Target, ADP-ribose pyrophosphatase YjhB (NUDIX family) from Actinomycetes: MPAILLRAGSPFAQVWWRIRRPTTFGVKALVRQADGRFLVVRHSYADTRRWALPGGGYKPARETPAEAAARELHEELGLVLAPESFTVLDTTVTTLEGKHDTLTILTALATSDAFTLSPELAEARWLTSLDELGDAPLSQWLLRALARAN

Starting minibinder: QPLPSSEELRAEFDRRLRYDQRRRRREPSSAGPRNPPERPEFLSPEGTAFFKRLVRLIQARKAAERAAQ

Computed backbone of the complex, before any changes:
């Protein structure tokens, strides 16, 4: 944010603060095993054929992105991961249909490959490679996470 | 033929994402009364295929860098 736009009382600062305040926040988690496998999911609704990362929405007043990722993995998959085990890969702000959305993509190493699906997930898999999914539709956020991961 | 650098690939990824985002003027995703677990997907099938190729190139470069140690 430019310093001149941050000065108190400035008309640009007031507009900028209102425009800059995102209305929604989300997390996506690239969970990996030490052997290089990574976790993908399909949801029970919406685009059910698409493989994606687990995750969900959160309120930044209530939790950090890492806390949200840990909570969502536990809720959706029964995975128990400490928030401290997550590293941020990317944060993207998009404006779609007049709404600001901030997505934080995180990664963590799991110590177990066991999971228990919540009803909102149709399937979860540990993959070595995207080639295992053939021509199935893939989430852009899964692709972005894999591009940024080491 | 040399692989593009990781920075070049990431920049191309971001350019394509912005391009596809501007081209897709669709209604909101199926984000109904529940918290949707999935962010809106606005890439075309062609954009998705392009990004899959970019991911494979990035991963091949990383594998080559590890083998060179």
């Amino acid at each position: 944010m430019p310093a001149i736009l941050l000065r108190a009382g400035s008309p640009f600062a007031q507009v900028w603060w209102r425009i800059r305040r995102p209305t929604t926040f989300g997390v996506k988690a690239l969970v990996r095993q030490a052997d290089g496998r990574f976790l993908v999911v399909r949801h029970s609704y919406a685009d059910t054929r698409r493989w994606a990362l687990p995750g969900g929405g959160y309120k930044p007043a209530r939790e950090t992105p890492a806390e949200a990722a840990a909570r969502e993995l536990h809720e959706e998959l029964g995975l128990v991961l400490a928030p401290e085990s997550f590293t941020v890969l990317d944060t993207t702000v998009t404006t779609l249909e007049g709404k600001h959305d901030t997505l934080t993509i995180l990664t963590a190493l799991a110590t177990s490959d066991a999971f228990t699906l919540s009803p909102e997930l149709a399937e979860a898999r540990w993959l070595t490679s995207l080639d295992e999914l053939g021509d199935a539709p893939l989430s852009q956020w899964l692709l972005r996470a894999l591009a940024r991961a080491n | 033929q040399p692989l593009p650098s990781s920075e070049e690939l990431r920049a191309e990824f971001d350019r394509r994402l912005r391009y596809d985002q501007r081209r897709r003027r669709r209604e909101p995703s199926s984000a109904g009364p529940r918290n949707p677990p999935e962010r809106p997907e606005f890439l075309s099938p062609e954009g998705t295929a392009f990004f899959k190729r970019l991911v494979r190139l990035i991963q091949a470069r990383k594998a080559a860098e590890r083998a060179a140690q």

All structures and outcomes described here were predicted by a structural model and remain unverified by experiment.

## Variant 1

The first variant introduced F13V/L43Y, in the binder's first helix and a loop. Neither original residue had assignable contacts, because the starting design could not be placed reliably on the target. Predicted binding was reduced. Placement remained uncertain, leaving no structural explanation.

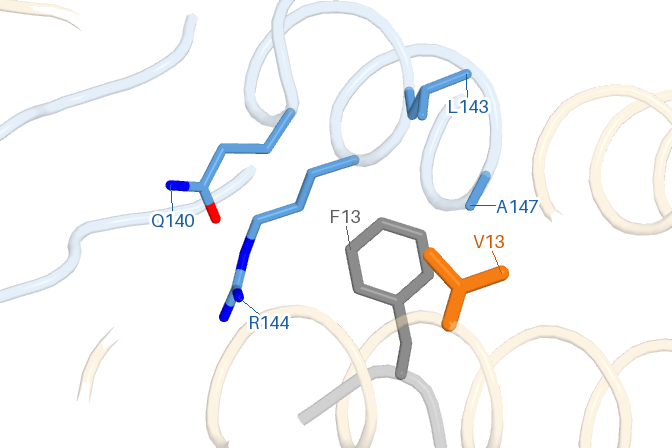
F13V near target Gln140, Leu143, Arg144 and Ala147, with the old side chain gray, the new one orange and target residues blue. Here and below, any dashes link polar atoms that lie close in one sampled model; only those that persist from model to model count as bonds in the text.

## Variant 2

R39L/E41L/Q59F made three polar residues of the starting design hydrophobic, none with known partners. Predicted binding was weaker, again without a dependable structure to show why.

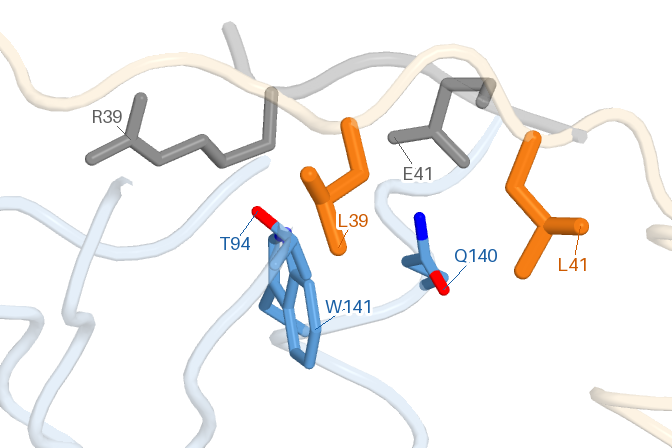
R39L/E41L near target Thr94, Gln140 and Trp141, with the old binder overlaid on the new pose.

## Variant 3

P37H replaced a second-helix proline whose contacts were likewise unknown. Predicted binding was greatly improved, making this the running best. The binder now had a defined position, with its His37 hydrogen-bonded to the backbone of target Gly57. Histidine offers hydrogen-bonding groups that proline lacks, which may have helped anchor it.

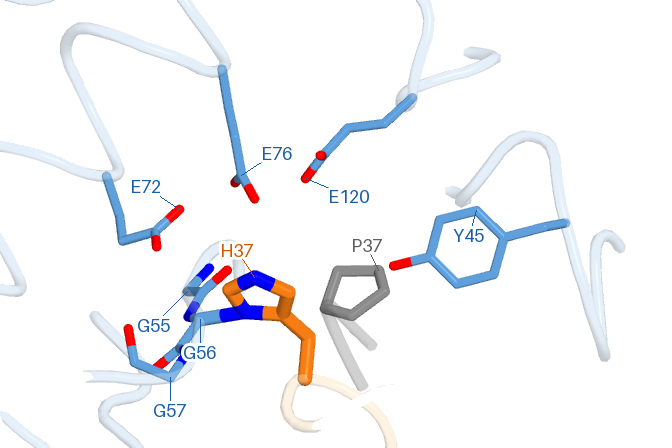
P37H with target Tyr45, Gly55, Gly56, Gly57, Glu72, Glu76 and Glu120.

## Variant 4

K52H altered a third-helix lysine that lay against target Leu130 and Leu138, formed a salt bridge with Asp131 and hydrogen-bonded to the Gly134 backbone. Predicted binding was reduced. Histidine kept the leucine contacts but lost both polar interactions, probably because it is shorter and mostly uncharged.

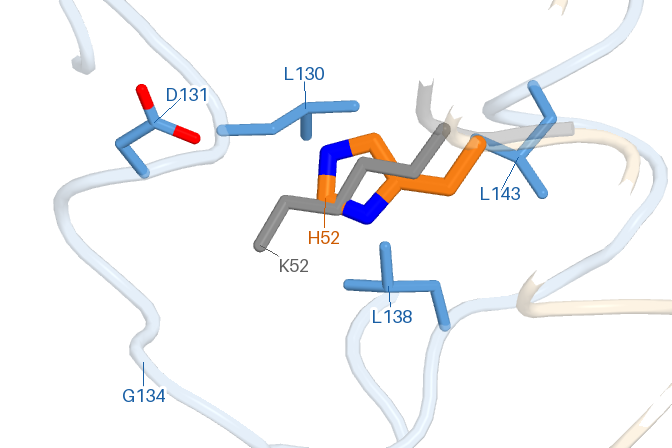
K52H with target Leu130, Asp131, Gly134 and Leu138.

## Variant 5

In R10L/A31R, binder Arg10 had rested against target Arg148, while Ala31, in a binder loop, had no steady partner. Predicted binding was stronger, and both substitutions were carried forward. The new Leu10 nestled against target Ala147 and Arg148, whereas position 31 stayed free. Exchanging charge repulsion for nonpolar contact was the likeliest benefit, although R10L was not tested alone.

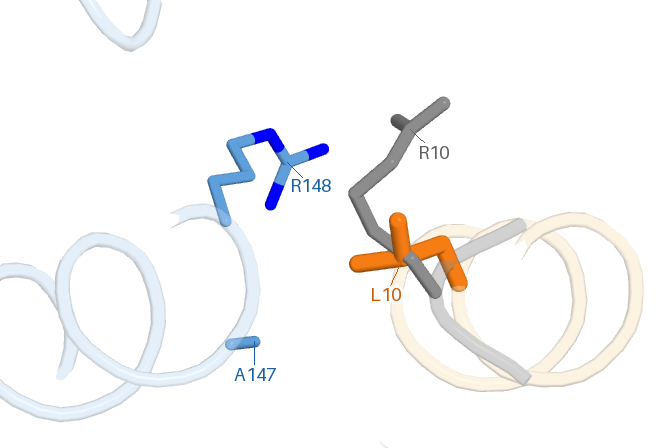
R10L beside target Ala147 and Arg148.

## Variant 6

L10G/P36V/K52F replaced that leucine, a proline grazing target Gly57, and the lysine engaging target Leu130, Leu138 and Gly134. Predicted binding was much weaker. Binder Gly10 and Val36 made no lasting contacts, and Phe52 met target Leu130 and Asp131 without the backbone hydrogen bond. Lost packing, the missing bond and glycine's tendency to destabilize helices could all have contributed.

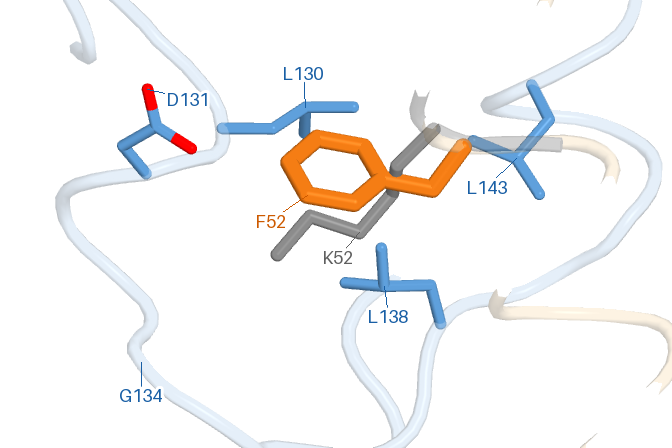
K52F with target Leu130, Asp131, Gly134 and Leu138.

## Variant 7

L10F/K52F put aromatic rings in place of the leucine beside target Ala147 and Arg148 and the lysine bonded to target Gly134. The pair greatly reduced predicted binding. No reliable arrangement emerged, though phenylalanine's inability to make lysine's hydrogen bond may have mattered.

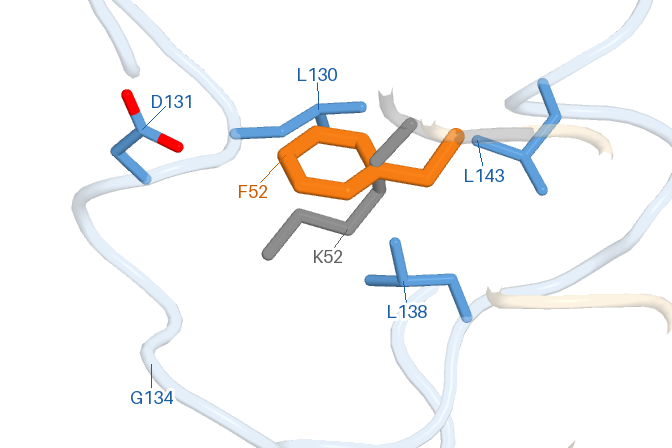
K52F near target Leu130, Asp131, Gly134 and Leu138.

## Variant 8

Before L43A/R66S, binder Leu43 leaned on target Gln140, and binder Arg66 brushed target Asn150. Predicted binding became far weaker. Neither smaller residue held a contact, and the binder shifted, bringing its His37 to target Asp101 and Leu103. Alanine may have been too small to support the loop against the target.

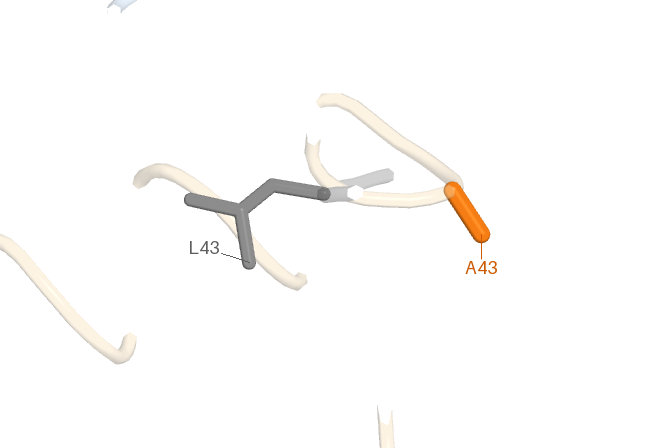
L43A, with the old binder overlaid on the new pose.

## Variant 9

R34Y changed a loop arginine that had no persistent target contact. Predicted binding was essentially unchanged, and the substitution was not kept. Tyrosine reached target Lys99 and hydrogen bonds appeared elsewhere, so additional contacts did not guarantee a better prediction.

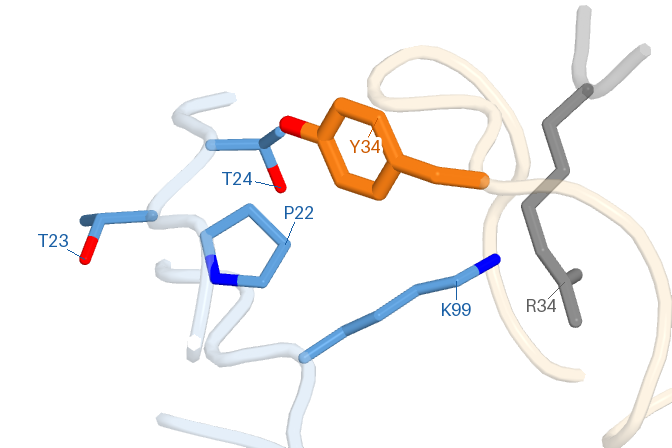
R34Y near target Pro22, Thr23, Thr24 and Lys99, with the old binder overlaid on the new pose.

## Variant 10

R23E/R25L/P40L replaced two unengaged first-helix arginines and a proline that touched target Leu96 and hydrogen-bonded through its backbone to target Gln140. Predicted binding improved, and all three entered the running best.

The binder shifted, its Leu25 meeting target Leu96, its Leu40 retaining the backbone bond and its Glu23 remaining free. Binder Pro36 also settled against target Thr94 and Leu96. Better coverage of this largely nonpolar patch plausibly helped, but no single substitution could be credited.

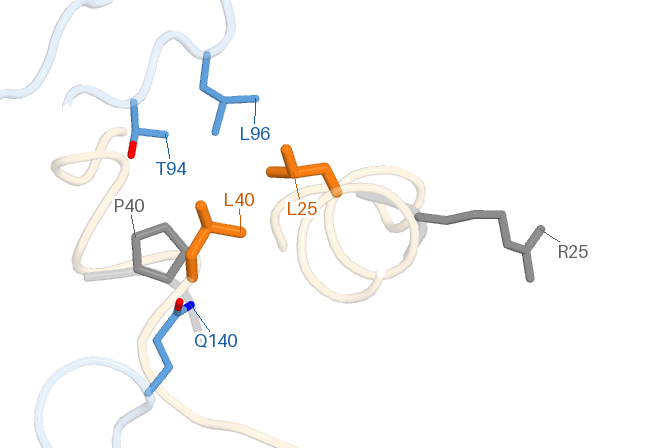
R25L/P40L with target Thr94, Leu96 and Gln140.

## Variant 11

R39M/R56E/Q59L involved two salt bridges, from binder Arg39 and Arg56 to target Glu97 and Asp131 respectively. Arg39 also lay along target Leu96, and binder Gln59 skimmed target Leu146. Predicted binding was sharply reduced. Both bridges disappeared, the methionine only grazed Leu96, and the leucine met target Asn150. The new Glu56 placed a negative charge near Asp131, probably turning attraction into repulsion.

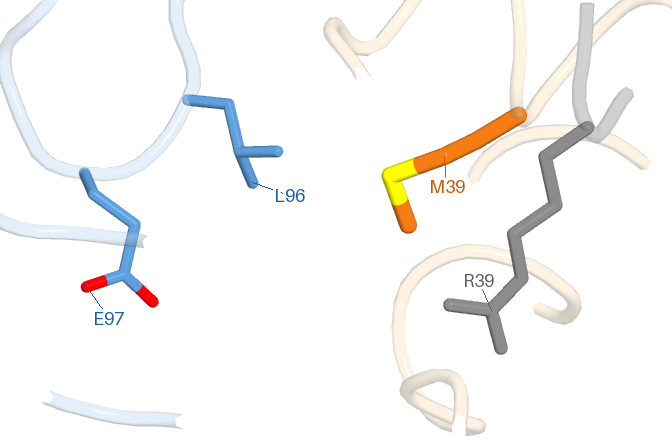
R39M beside target Leu96 and Glu97.

## Variant 12

L10H/L25D/L40I exchanged three leucines: one against target Ala147 and Arg148, one against Leu96, and one backbone-bonded to Gln140. The result was much weaker predicted binding. In the shifted binder, His10 lacked the Ala147 contact, Asp25 scarcely reached the target, and the Ile40 backbone bonded to target Trp141. Polar side chains probably suited the first two sites poorly.

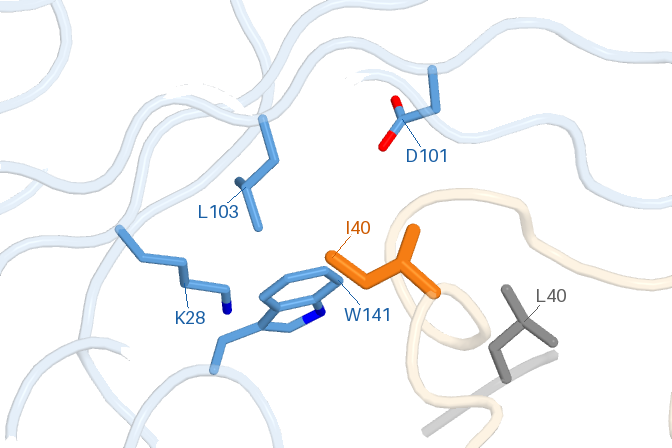
L40I near target Lys28, Asp101, Leu103 and Trp141, with the old binder overlaid on the new pose.

## Variant 13

In Q21N/L43P/L57A, binder Gln21 and Leu43 had both rested on target Gln140, the former also hydrogen-bonding to it. Leu43 shared a backbone hydrogen bond with target Leu138, while binder Leu57 had no regular partner. Predicted binding was stronger, and this variant became the running best.

Binder Asn21 kept the bond to Gln140, Pro43 kept the packing but lost its backbone bond, and Ala57 stayed free. Binder Leu17 and Phe42 gained contacts with target Arg144 and Pro137 respectively, although salt bridges to target Glu97 and Lys28 vanished. Proline may have stiffened the loop favorably, but the contacts alone did not explain the gain.

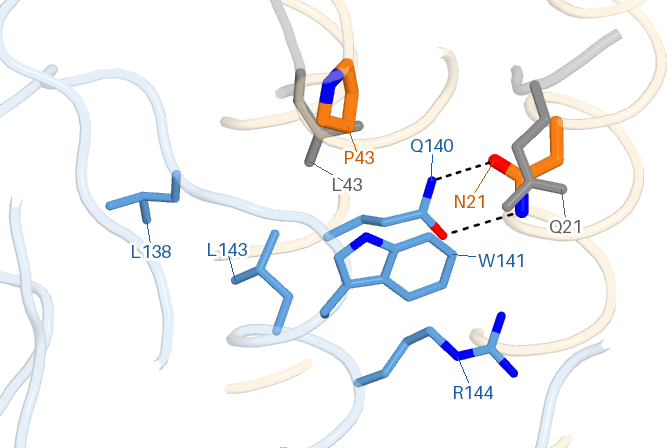
Q21N/L43P with target Leu138, Gln140, Trp141, Leu143 and Arg144.

## Variant 14

E41Q/F42E/V55R changed a glutamate engaging target Ser139, Gln140 and Trp141, a phenylalanine against target Arg50 and Pro137 through Ser139, and a valine against target Leu143 and Leu146. Predicted binding was greatly reduced. The binder could no longer be placed with confidence, perhaps because two hydrophobic contact residues had become charged.

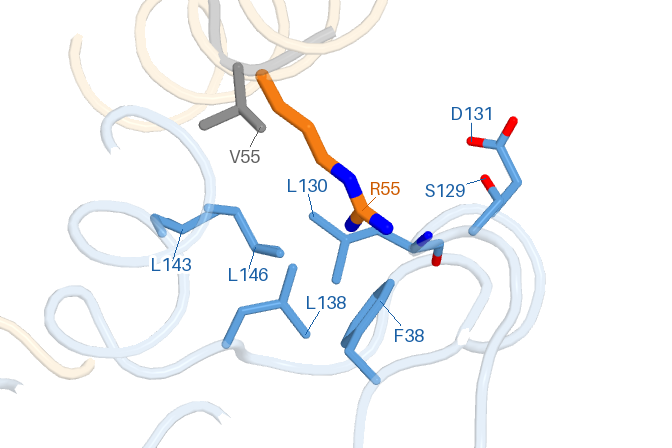
V55R near target Leu130, Leu138, Leu143 and Leu146, with the variant overlaid on the earlier pose.

## Variant 15

L10F/E41K enlarged the residue beside target Ala147 and Arg148 and reversed the charge of the one hydrogen-bonded to target Ser139. Predicted binding was far weaker, and the complex was poorly defined. The ring may have been too bulky, or lysine's inability to accept a side-chain hydrogen bond may have been responsible.

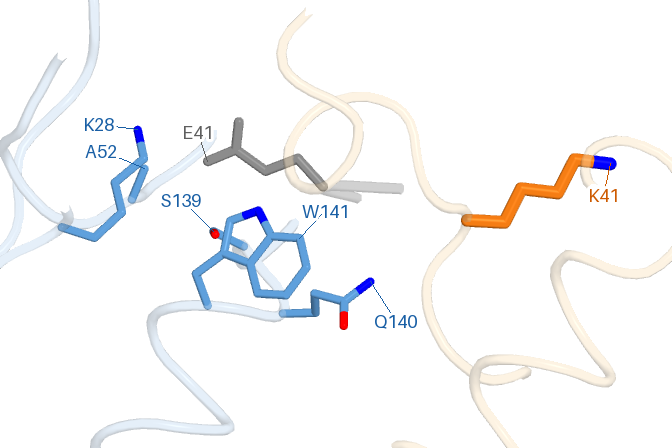
E41K near target Lys28, Ser139, Gln140 and Trp141, with the variant overlaid on the earlier pose.

## Variant 16

L10I/P36D/E41K altered the same two positions, plus a proline seated against target Thr94, Leu96, Lys99 and Asp101. Together they markedly reduced predicted binding. The binder moved: its Ile10 touched only target Ala147, its Asp36 made merely glancing contacts, and its Lys41 kept a backbone bond to target Gln140 but lost Ser139. The cost was probably spread over several sites.

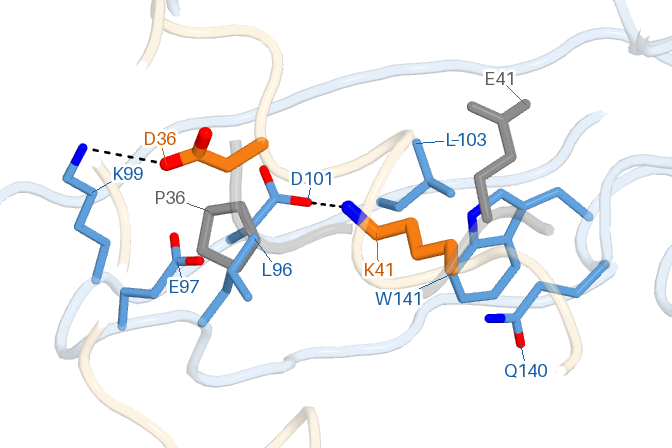
P36D/E41K with target Leu96, Lys99, Asp101, Gln140 and Trp141.

## Variant 17

N21D/Q59Y replaced the asparagine bonded to target Gln140 and the glutamine lightly touching target Leu146. Much weaker predicted binding followed. Without a trustworthy placement, loss of asparagine's hydrogen-bond donor and crowding by tyrosine both remained possible causes.

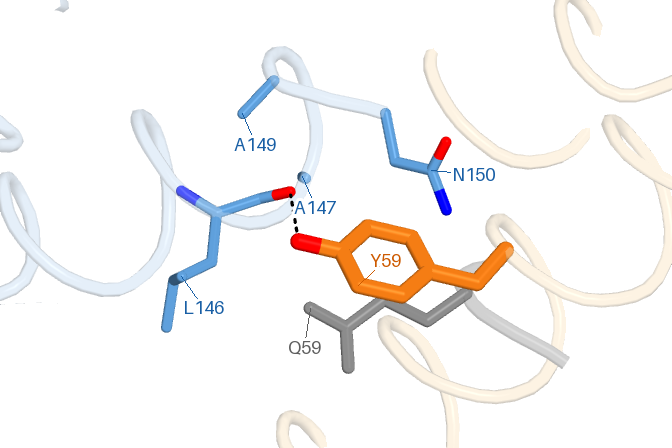
Q59Y with target Leu146, Ala147, Ala149 and Asn150.

## Variant 18

P36R/E41G exchanged the proline on the target's Leu96 patch and the glutamate spanning target Ser139 through Trp141. Predicted binding was severely reduced. Binder Arg36 hydrogen-bonded to target Thr24 but pressed against the similarly charged target Lys99, while binder Gly41 hardly contacted the target. New salt bridges elsewhere apparently could not compensate.

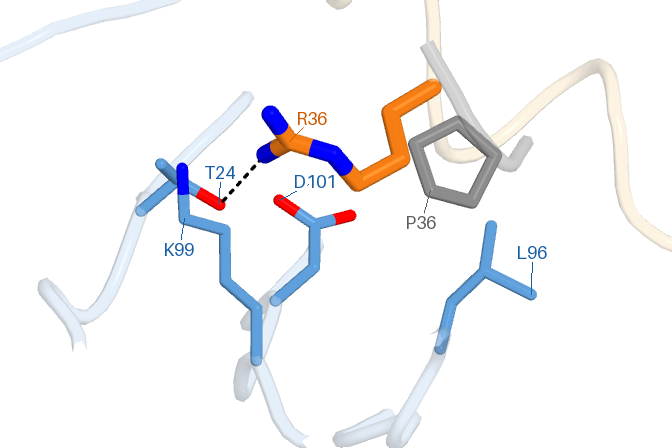
P36R near target Thr24, Leu96, Lys99 and Asp101, with the old binder overlaid on the new pose.

## Variant 19

L17D/E41D replaced a leucine lying against target Gln140 and Arg144 and shortened the glutamate bonded to target Ser139 and Gln140. Predicted binding proved far weaker. Binder Asp17 gained a hydrogen bond to Gln140 and a salt bridge to Arg144, but Asp41 lost both hydrogen bonds, and the binder shifted. Aspartate may have lacked glutamate's reach, and stripping water from a charge at position 17 may have added a penalty.

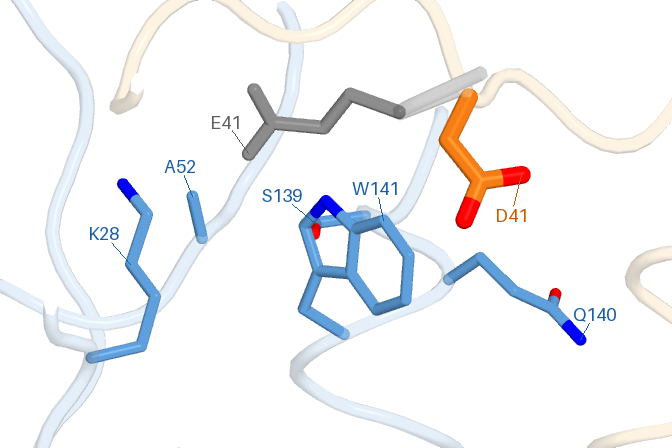
E41D with target Lys28, Ala52, Ser139, Gln140 and Trp141.

## What the predictions favored

Variant 13 was the overall best, carrying R10L/Q21N/R23E/R25L/A31R/P37H/P40L/L43P/L57A, with a confidently modelled interface and far stronger predicted binding than the start.

Final design: QPLPSSEELLAEFDRRLRYDNRERLREPSSRGPRNPHERLEFPSPEGTAFFKRLVRAIQARKAAERAAQ

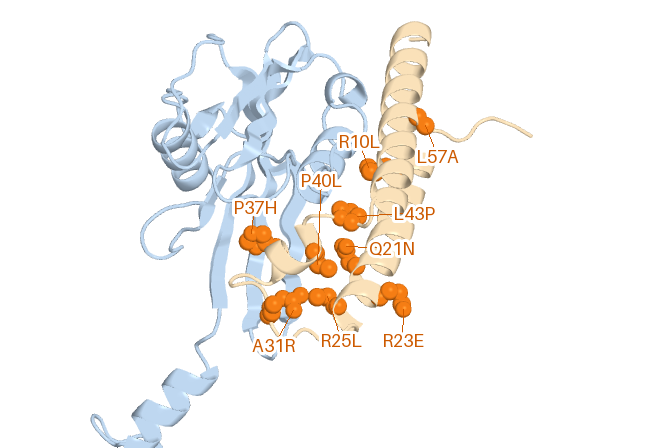
The final complex, with the target pale blue, the binder pale orange and side chains that differ from the start as orange spheres.

The predictions favored a hydrogen-bonded center. Binder His37, the only substitution to help in isolation, ultimately engaged target Asp101, Leu103 and Trp141. Binder Glu41 bonded to target Ser139, while binder Asn21 and the backbones of Leu40 and Glu41 held target Gln140. Every variant replacing Glu41 fared worse, although each carried other substitutions.

Around this center, nonpolar side chains were preferred. Binder Leu10, Phe13, Leu17 and Val55 covered the target helix from Gln140 to Arg148, binder Leu25 and Pro36 covered target Thr94 and Leu96, and binder Phe42 and Pro43 followed target Pro137 through Gln140. Long, positive side chains at binder positions 52 and 56 suited the target's Gly134 backbone and Asp131.

The predictions argued against putting charges at the nonpolar sites, placing like charges near target Arg148, Asp131 or Lys99, and shortening side chains whose hydrogen bonds appeared to depend on reach.